A binder to this HTH marR-type domain-containing protein from Actinomycetes faced a mixed chemical problem. One part of the site offered leucines and valines along helices, another presented arginines and histidines, and a proline-rich loop exposed its backbone. Covering such a surface means shielding nonpolar groups from water while finding partners for polar ones.

The target sequence was: MATRLERELRTVELNLAQYNALQHAERQPGISSADAARHAGITAQSMGSAVASLTDRGLLTRSPHPTNRRILCLHSTPEGSRLLEQAREVVRQVNEEALAVLEPPEQTAVHRLLHRLVAHLNPDALPPTAGPTETPDP

The starting design, a 77-residue minibinder that met the site with two helices, was: SAEKRVDALQKSRKQLNEIVDKLYEAGVARIERIAPGTPEYERKLKHLEKLAEALRVAVFPKTQELLQQIEEAARNQ

Here is the predicted structure of the unmutated complex.
Amino acid sequence: MATRLERELRTVELNLAQYNALQHAERQPGISSADAARHAGITAQSMGSAVASLTDRGLLTRSPHPTNRRILCLHSTPEGSRLLEQAREVVRQVNEEALAVLEPPEQTAVHRLLHRLVAHLNPDALPPTAGPTETPDP
Amino acid sequence: SAEKRVDALQKSRKQLNEIVDKLYEAGVARIERIAPGTPEYERKLKHLEKLAEALRVAVFPKTQELLQQIEEAARNQ
Repeated sequence: MATRLERELRTVELNLAQYNALQHAERQPGISSADAARHAGITAQSMGSAVASLTDRGLLTRSPHPTNRRILCLHSTPEGSRLLEQAREVVRQVNEEALAVLEPPEQTAVHRLLHRLVAHLNPDALPPTAGPTETPDP
Repeated sequence: SAEKRVDALQKSRKQLNEIVDKLYEAGVARIERIAPGTPEYERKLKHLEKLAEALRVAVFPKTQELLQQIEEAARNQ
């Protein structure tokens, strides 16, 4: 079933896997396709198809890693970056509209609750702190 | 490692979505005490569906925030 996000992304000629591929290539220039799939939480096959499509459209490039030519590094192109900025606005609007059933203090409370749930369920998912010093939870 | 943190984060995303699904199911069970097919039952169900969607959406920006922090920490090493 198509989600609202997937429907709205089509207005900028992207599906969700393609949006994720562009996003991760822009955030981490030179990321491998395998790592991009891991960070996006999708299969390597879905990411591979998205990367191929974006490359054919001139939105992404693949190049061999300088010291391990078996690794293909992903980079967004200027055209890919421009389309990604449009797509980010679509994502922002869809998210804002979906959250509108919650009042602003409720949205804040949900955000903090989700953080506490992640910390409880999988503390390894939290980013590392600076050395041995810890900060209190919010 | 950064890779282990990303794996744990993806596990957290799936677990949070499963929790939202269970909350939705519990909410449906609660409103089933109202006679099915009434305007009030349908209104409450529609509202519950909007709340569940809002929670599923909220999982995304939280996990994206944590992912970005993991990626930035790894870049500084």

All structures and outcomes here came from computation, and none was confirmed by experiment. Each mutant was made from the running best and compared with it.

The first mutant carried H47R, at a histidine of the binder's second helix that only grazed target V101. Looking at H47R, the predicted binding verdict was strongly unfavorable. The arginine found no lasting partner, and elsewhere binder R75 came close to target R27. Repulsion between those two may have contributed, but the local contacts hardly explained so large a loss.

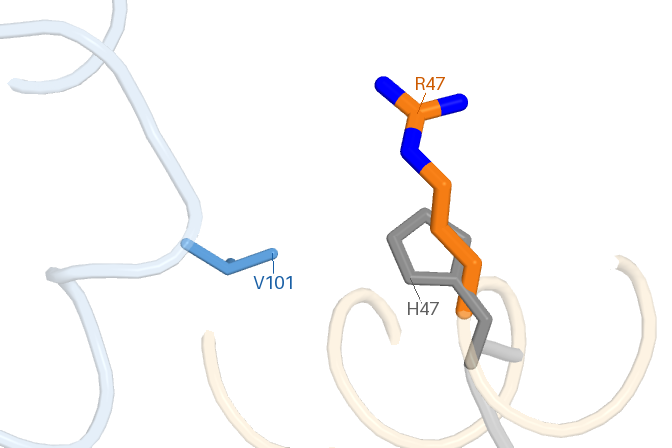
H47R beside target V101, with the old side chain gray, the new one orange and target residues blue. In every panel, a dashed line is a polar contact in that particular model; the description keeps to bonds found in a majority of the models.

In Q64E+L66A+E71K, the glutamine had brushed target Q23 and R27, the leucine had rested on target V118 and L126, and the glutamate had hydrogen-bonded to target Q28 and H39. What these swaps did, basically, was reduce predicted binding sharply. The binder could no longer be placed with confidence. Lost nonpolar surface and a reversed charge were both plausible causes, though neither was isolated.

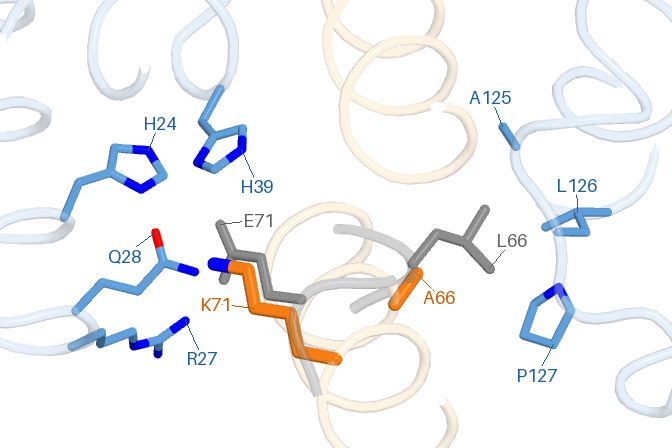
E71K and L66A with target H24, R27, Q28, H39, A125, L126 and P127.

V57Y replaced a valine lying against target N95, A98 and L99. Due to this swap, the modelled interaction was severely undermined. No reliable arrangement of the complex emerged, perhaps because an aromatic ring was too large for a position so close to the target helix.

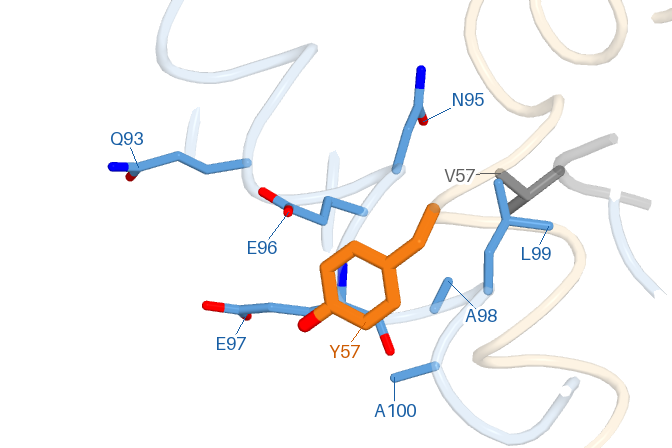
V57Y laid onto the earlier design's pose, near target N95, A98, L99 and their neighbours.

A8Q+L51I+I70Q altered an alanine touching target D124 and A125, a leucine on target V101 and an isoleucine on target P127. For this trio, the computed verdict was heavily unfavorable. The binder's placement was too uncertain to assign contacts. Crowding at binder position 8 or added polarity at 70 could have been responsible, as could the swap at 51.

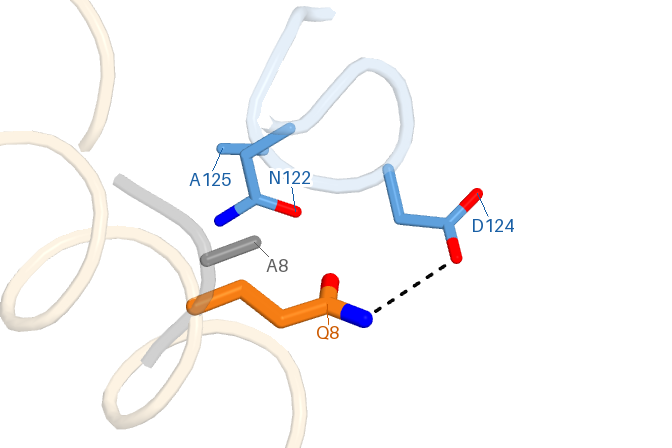
A8Q with target N122, D124 and A125.

Before E3D+Q10R+L51I, binder E3 formed a salt bridge with target R38, binder Q10 hydrogen-bonded to the backbone of target H39 and touched G41, and binder L51 met target V101. What the combination did was weaken predicted binding greatly. The aspartate kept the bridge and the isoleucine kept its packing, while the arginine retained only target G41. A positive charge near target R38 may have been costly, but the swaps could not be judged separately.

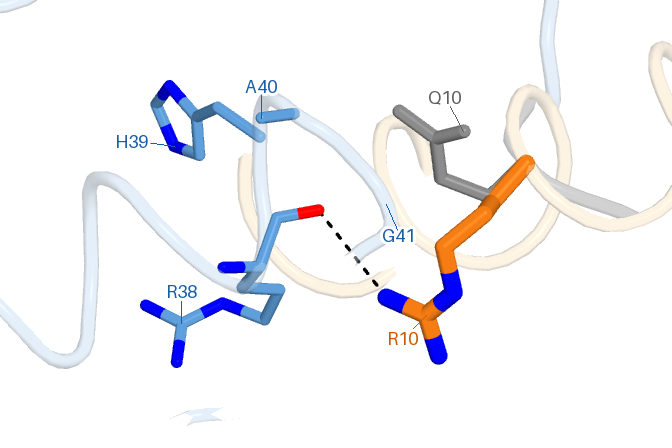
Q10R with target R38, H39, A40 and G41.

Q64D, made like the preceding mutants from the starting design, changed the glutamine at the fringe of target Q23 and R27. Due to Q64D, the predicted interaction was reinforced, and this mutant became the running best. The aspartate formed a salt bridge with target R27, probably turning a marginal contact into useful charge pairing. Glutamate here had been tried only alongside other swaps, so the two acids could not be fairly compared.

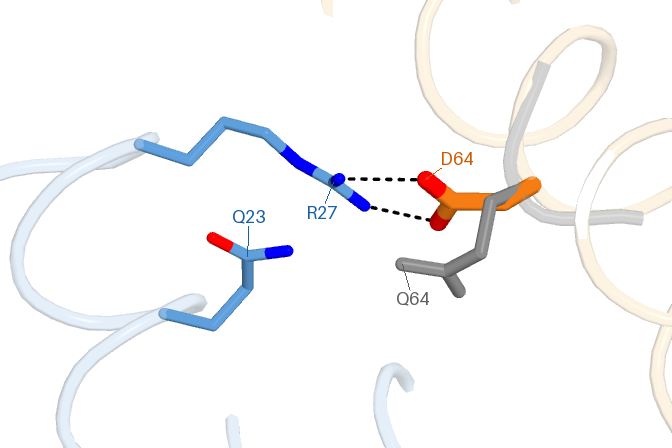
Q64D with target Q23 and R27.

A29E+K44R+P61E changed three binder residues that had no consistent contact with the target. Looking at these swaps, the predicted verdict was favorable, and all three joined Q64D in the running best. Binder E61 lay against target H111 and hydrogen-bonded to it, binder E29 and R44 stayed off the interface, and binder V57 lost touch with target A98. The new bond and the removal of a proline from a helix may have helped, though P61E was never tested alone.

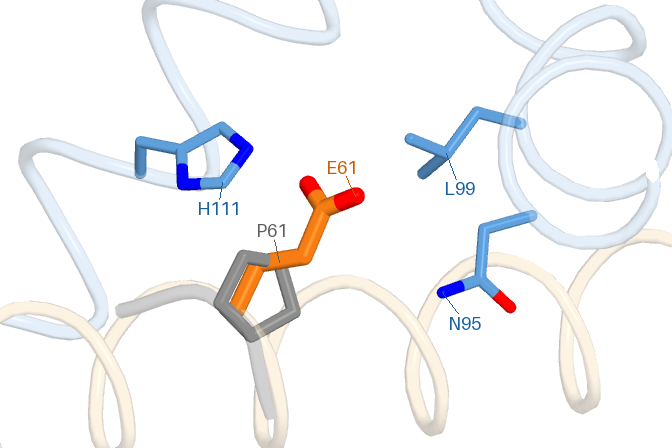
P61E with target N95, L99 and H111.

E3M removed a glutamate that now sat near the like charge of target D35. What E3M did, basically, was leave predicted binding about as it was, and it was not kept. Methionine settled against target D35 and R38, while binder Q10 lost its hydrogen bond to the backbone of target R38. Small gains and losses may have cancelled.

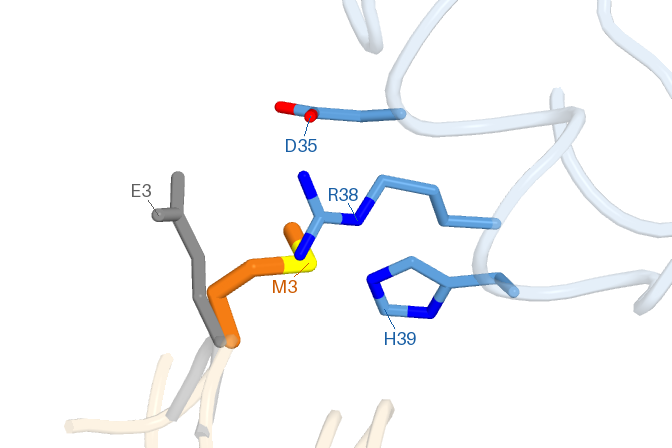
E3M with target D35, R38 and H39.

L16D replaced a leucine of the first helix that nestled against target L114 and L117. Owing to this swap, the computed interaction was undermined. Aspartate only skimmed target L114, L117, V118 and L121, and binder R5 lost its hydrogen bonds to the backbone of target D124 and L126. A short, charged side chain was presumably ill suited to a patch offering nothing to replace its water.

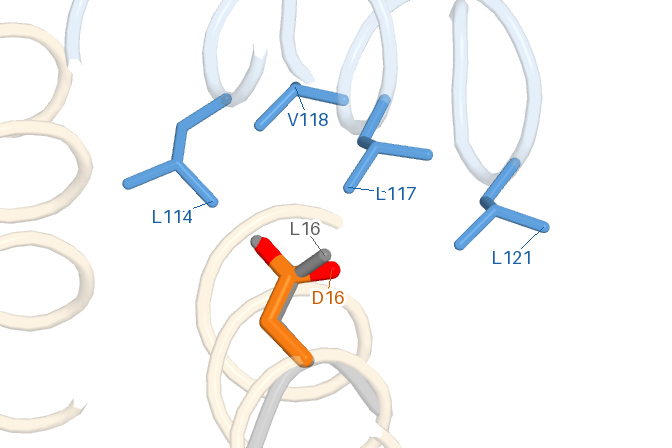
L16D with target L114, L117, V118 and L121.

Q10S shortened the glutamine that hydrogen-bonded to the backbone of target R38 and H39 and touched G41. Here the predicted binding verdict was neutral, and the running best stood. Serine made no persistent contact, although binder R75 gained a hydrogen bond to the backbone of target R27. The glutamine's bonds were apparently worth little or were compensated.

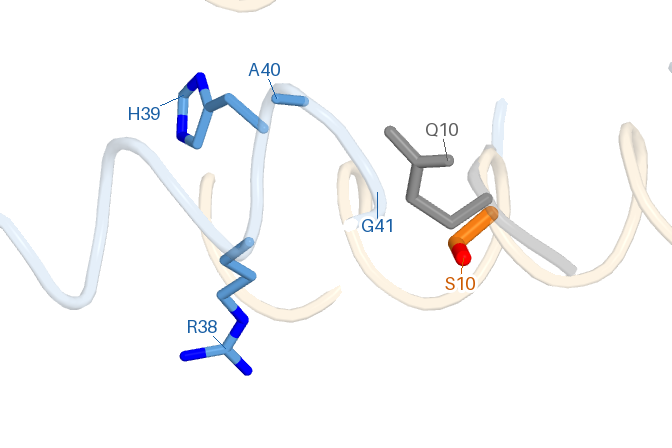
Q10S with target R38, H39, A40 and G41.

A54P changed an alanine of the second helix seated on target L99 and L102. What the swap did was reduce expected binding. Proline kept both contacts and added target V101, but binder K50 left that valine and binder E53 stopped packing against target M1. Since proline cannot donate a backbone hydrogen bond, it probably distorted the helix.

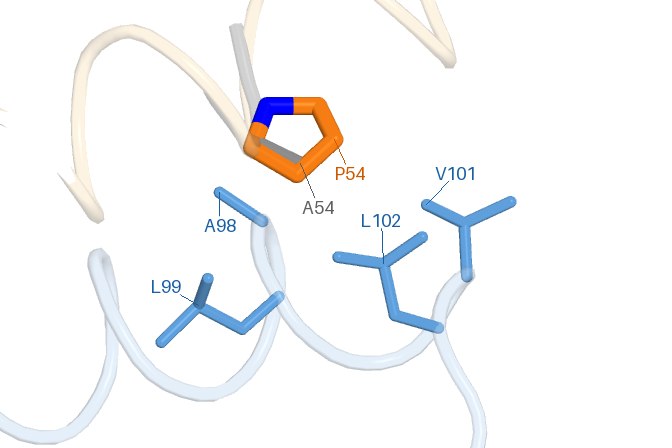
A54P with target A98, L99, V101 and L102.

In S12H+R13L+E71R, the serine had touched target V118 and hydrogen-bonded to N122, and the arginine had grazed target A40. The glutamate had paired with target R27 while contacting Q28 and H39. Due to these swaps, the predicted interaction was badly undermined. Binder H12 reached target V118 and L121, binder L13 had no partner, and binder R71 hydrogen-bonded to target H24 and H39 but lay close to R27. Turning attraction into repulsion was a likely, though unisolated, cause.

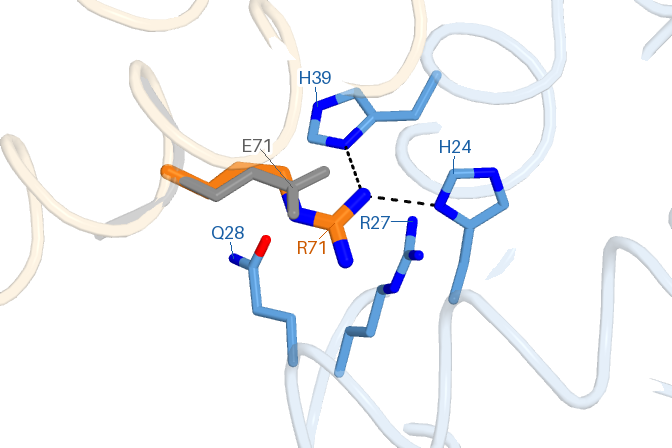
E71R with target H24, R27, Q28 and H39.

K62T+D64T+A73W replaced a lysine lying along target H111, L114 and H115, the aspartate paired with target R27, and an alanine on target P128. Looking at this mutant, the computed verdict was neutral, and it was set aside. Binder T62 kept target L114 and H115, binder T64 lost the salt bridge, and binder W73 stayed on target P128. Either the bridge had become dispensable, or the larger ring and new contacts elsewhere made up for it.

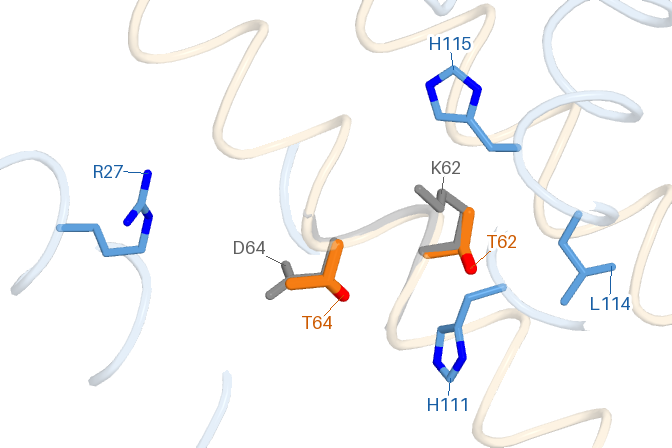
K62T and D64T with target R27, H111, L114 and H115.

V6I added a carbon to a valine resting on target R38 and H39. What V6I did, in essence, was leave modelled binding about unchanged, so valine stayed. Isoleucine met the same residues, suggesting room for a slightly larger side chain but little reward for it.

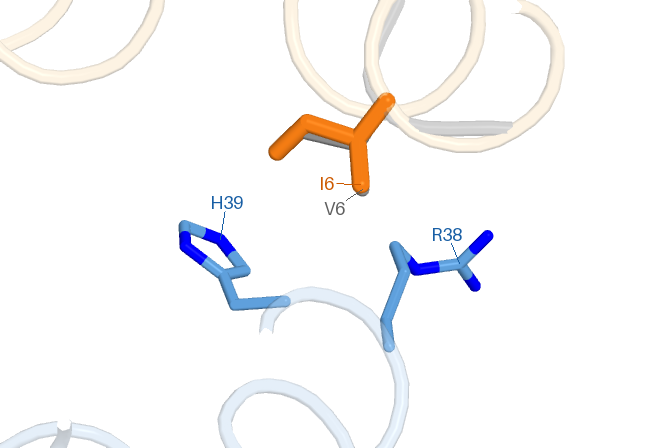
V6I with target R38 and H39.

K50W+D64P+L66F changed a lysine beside target V101, the aspartate bridged to target R27, and the leucine among target V118, L126 and P127. Due to these swaps, the predicted interaction was gravely undermined. The complex had no dependable geometry. A proline within the helix or two bulky rings at the interface could each have upset the fit.

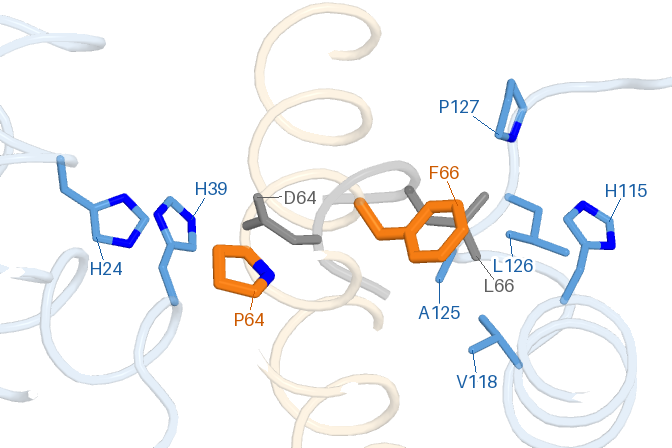
L66F and D64P with target H24, H39, H115, V118, A125, L126 and P127.

Q15E+E53V+L67V altered a glutamine hydrogen-bonded to target N122, a glutamate bonded to the backbone of target M1, and a leucine against target H39. Looking at these swaps, the predicted verdict was neutral, and none was carried forward. Each new residue kept its partner, although binder V53 could only pack against it. That continuity may have explained the tolerance.

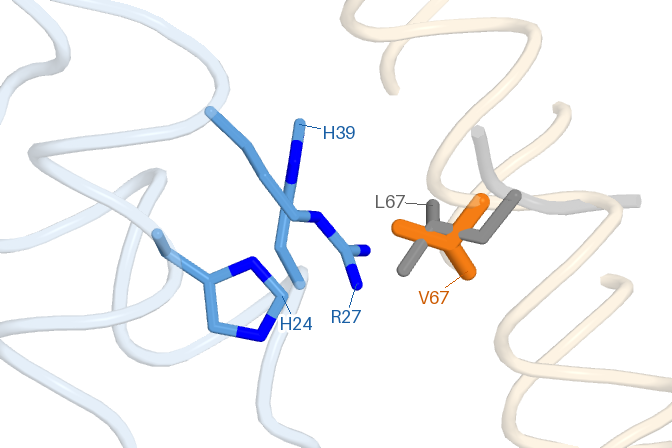
L67V with target H24, R27 and H39.

Q15N+L16Y+E71Q changed the glutamine bonded to target N122, the leucine on target L114 and L117, and the glutamate engaging target R27, Q28 and H39. What this mutant did was reduce computed binding. Binder N15 lost its partner, and binder Y16 shifted to target L117 and V118, hydrogen-bonding to the former's backbone. Binder Q71 kept target Q28 and H39 but gave up the salt bridge. Any of these changes could have contributed.

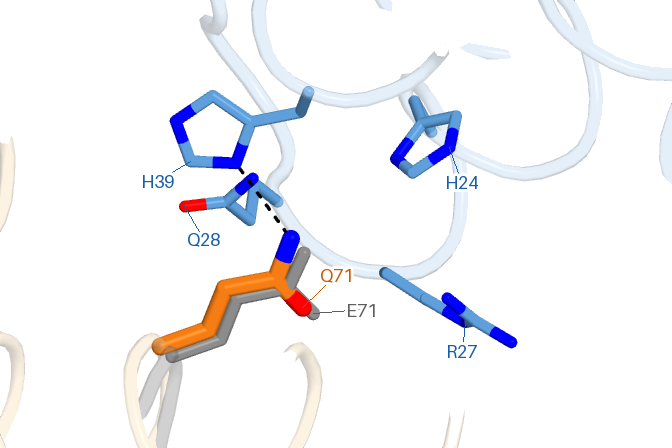
E71Q with target H24, R27, Q28 and H39.

Before L55I+A58L+K62S, the leucine met target V110, the alanine lightly brushed target L99, V110, H111 and L114, and the lysine spanned target H111, L114 and H115. Owing to these swaps, the modelled interaction was undermined. Binder L58 pressed against target L99 and V110, but binder I55 only skimmed target L114 and binder S62 kept just target H111. Filling one space may have loosened the neighbouring contacts.

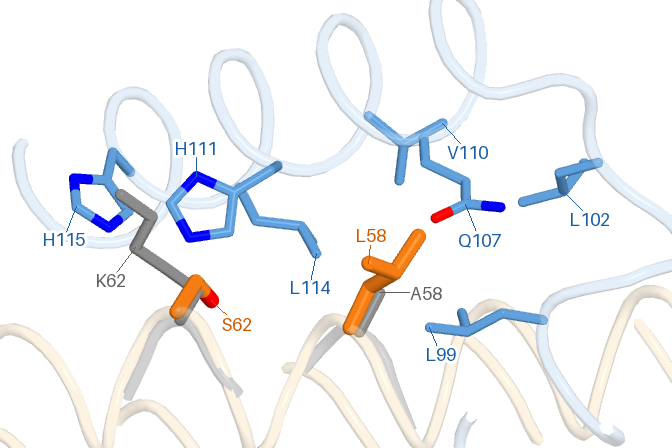
A58L and K62S with target L99, L102, Q107, V110, H111, L114 and H115.

Q10L+R13L+A58N replaced the glutamine bonded to the backbone of target R38 and H39, the arginine at the edge of target A40, and the alanine facing target L99, V110, H111 and L114. For this combination, the predicted binding verdict was strongly unfavorable. Binder L10 merely lay against target R38, binder L13 found no partner, and binder N58 met target V110. An amide in nonpolar surroundings may have been costly, although R13L had also featured in an earlier large loss.

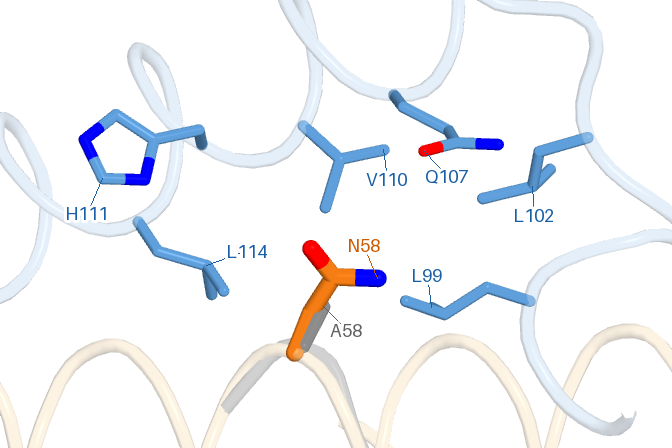
A58N with target L99, L102, Q107, V110, H111 and L114.

The overall best carried A29E+K44R+P61E+Q64D. Its interface was modelled with confidence, and its predicted binding was far better than that of the starting design.

Its sequence was: SAEKRVDALQKSRKQLNEIVDKLYEAGVERIERIAPGTPEYERRLKHLEKLAEALRVAVFEKTDELLQQIEEAARNQ

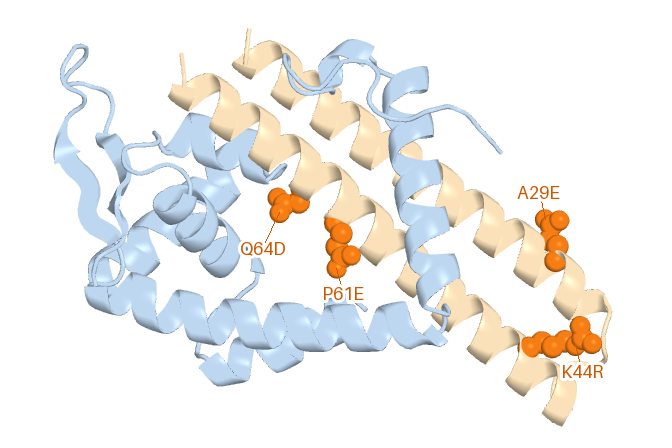
The whole final complex, with the target pale blue, the binder pale orange and the side chains that differ from the start as orange spheres.

For this target, the predictions favored aliphatic packing flanked by acidic side chains. Binder L16, L51, A54, L55, V57, V59 and L66 covered the target's leucines and valines, with single swaps supporting leucine over aspartate at 16, alanine over proline at 54 and valine over tyrosine at 57. Binder D64 and E71 paired with target R27, and binder E61 bonded to target H111, though only the gain from D64 was isolated. Binder positions 3, 6 and 10 each tolerated a single swap. The predictions argued against charge on the nonpolar patch, bulk at close contacts and proline within the second helix. Less certainly, since the evidence came from combined swaps, they favored keeping binder position 58 small and keeping positive charge away from target R27 and R38.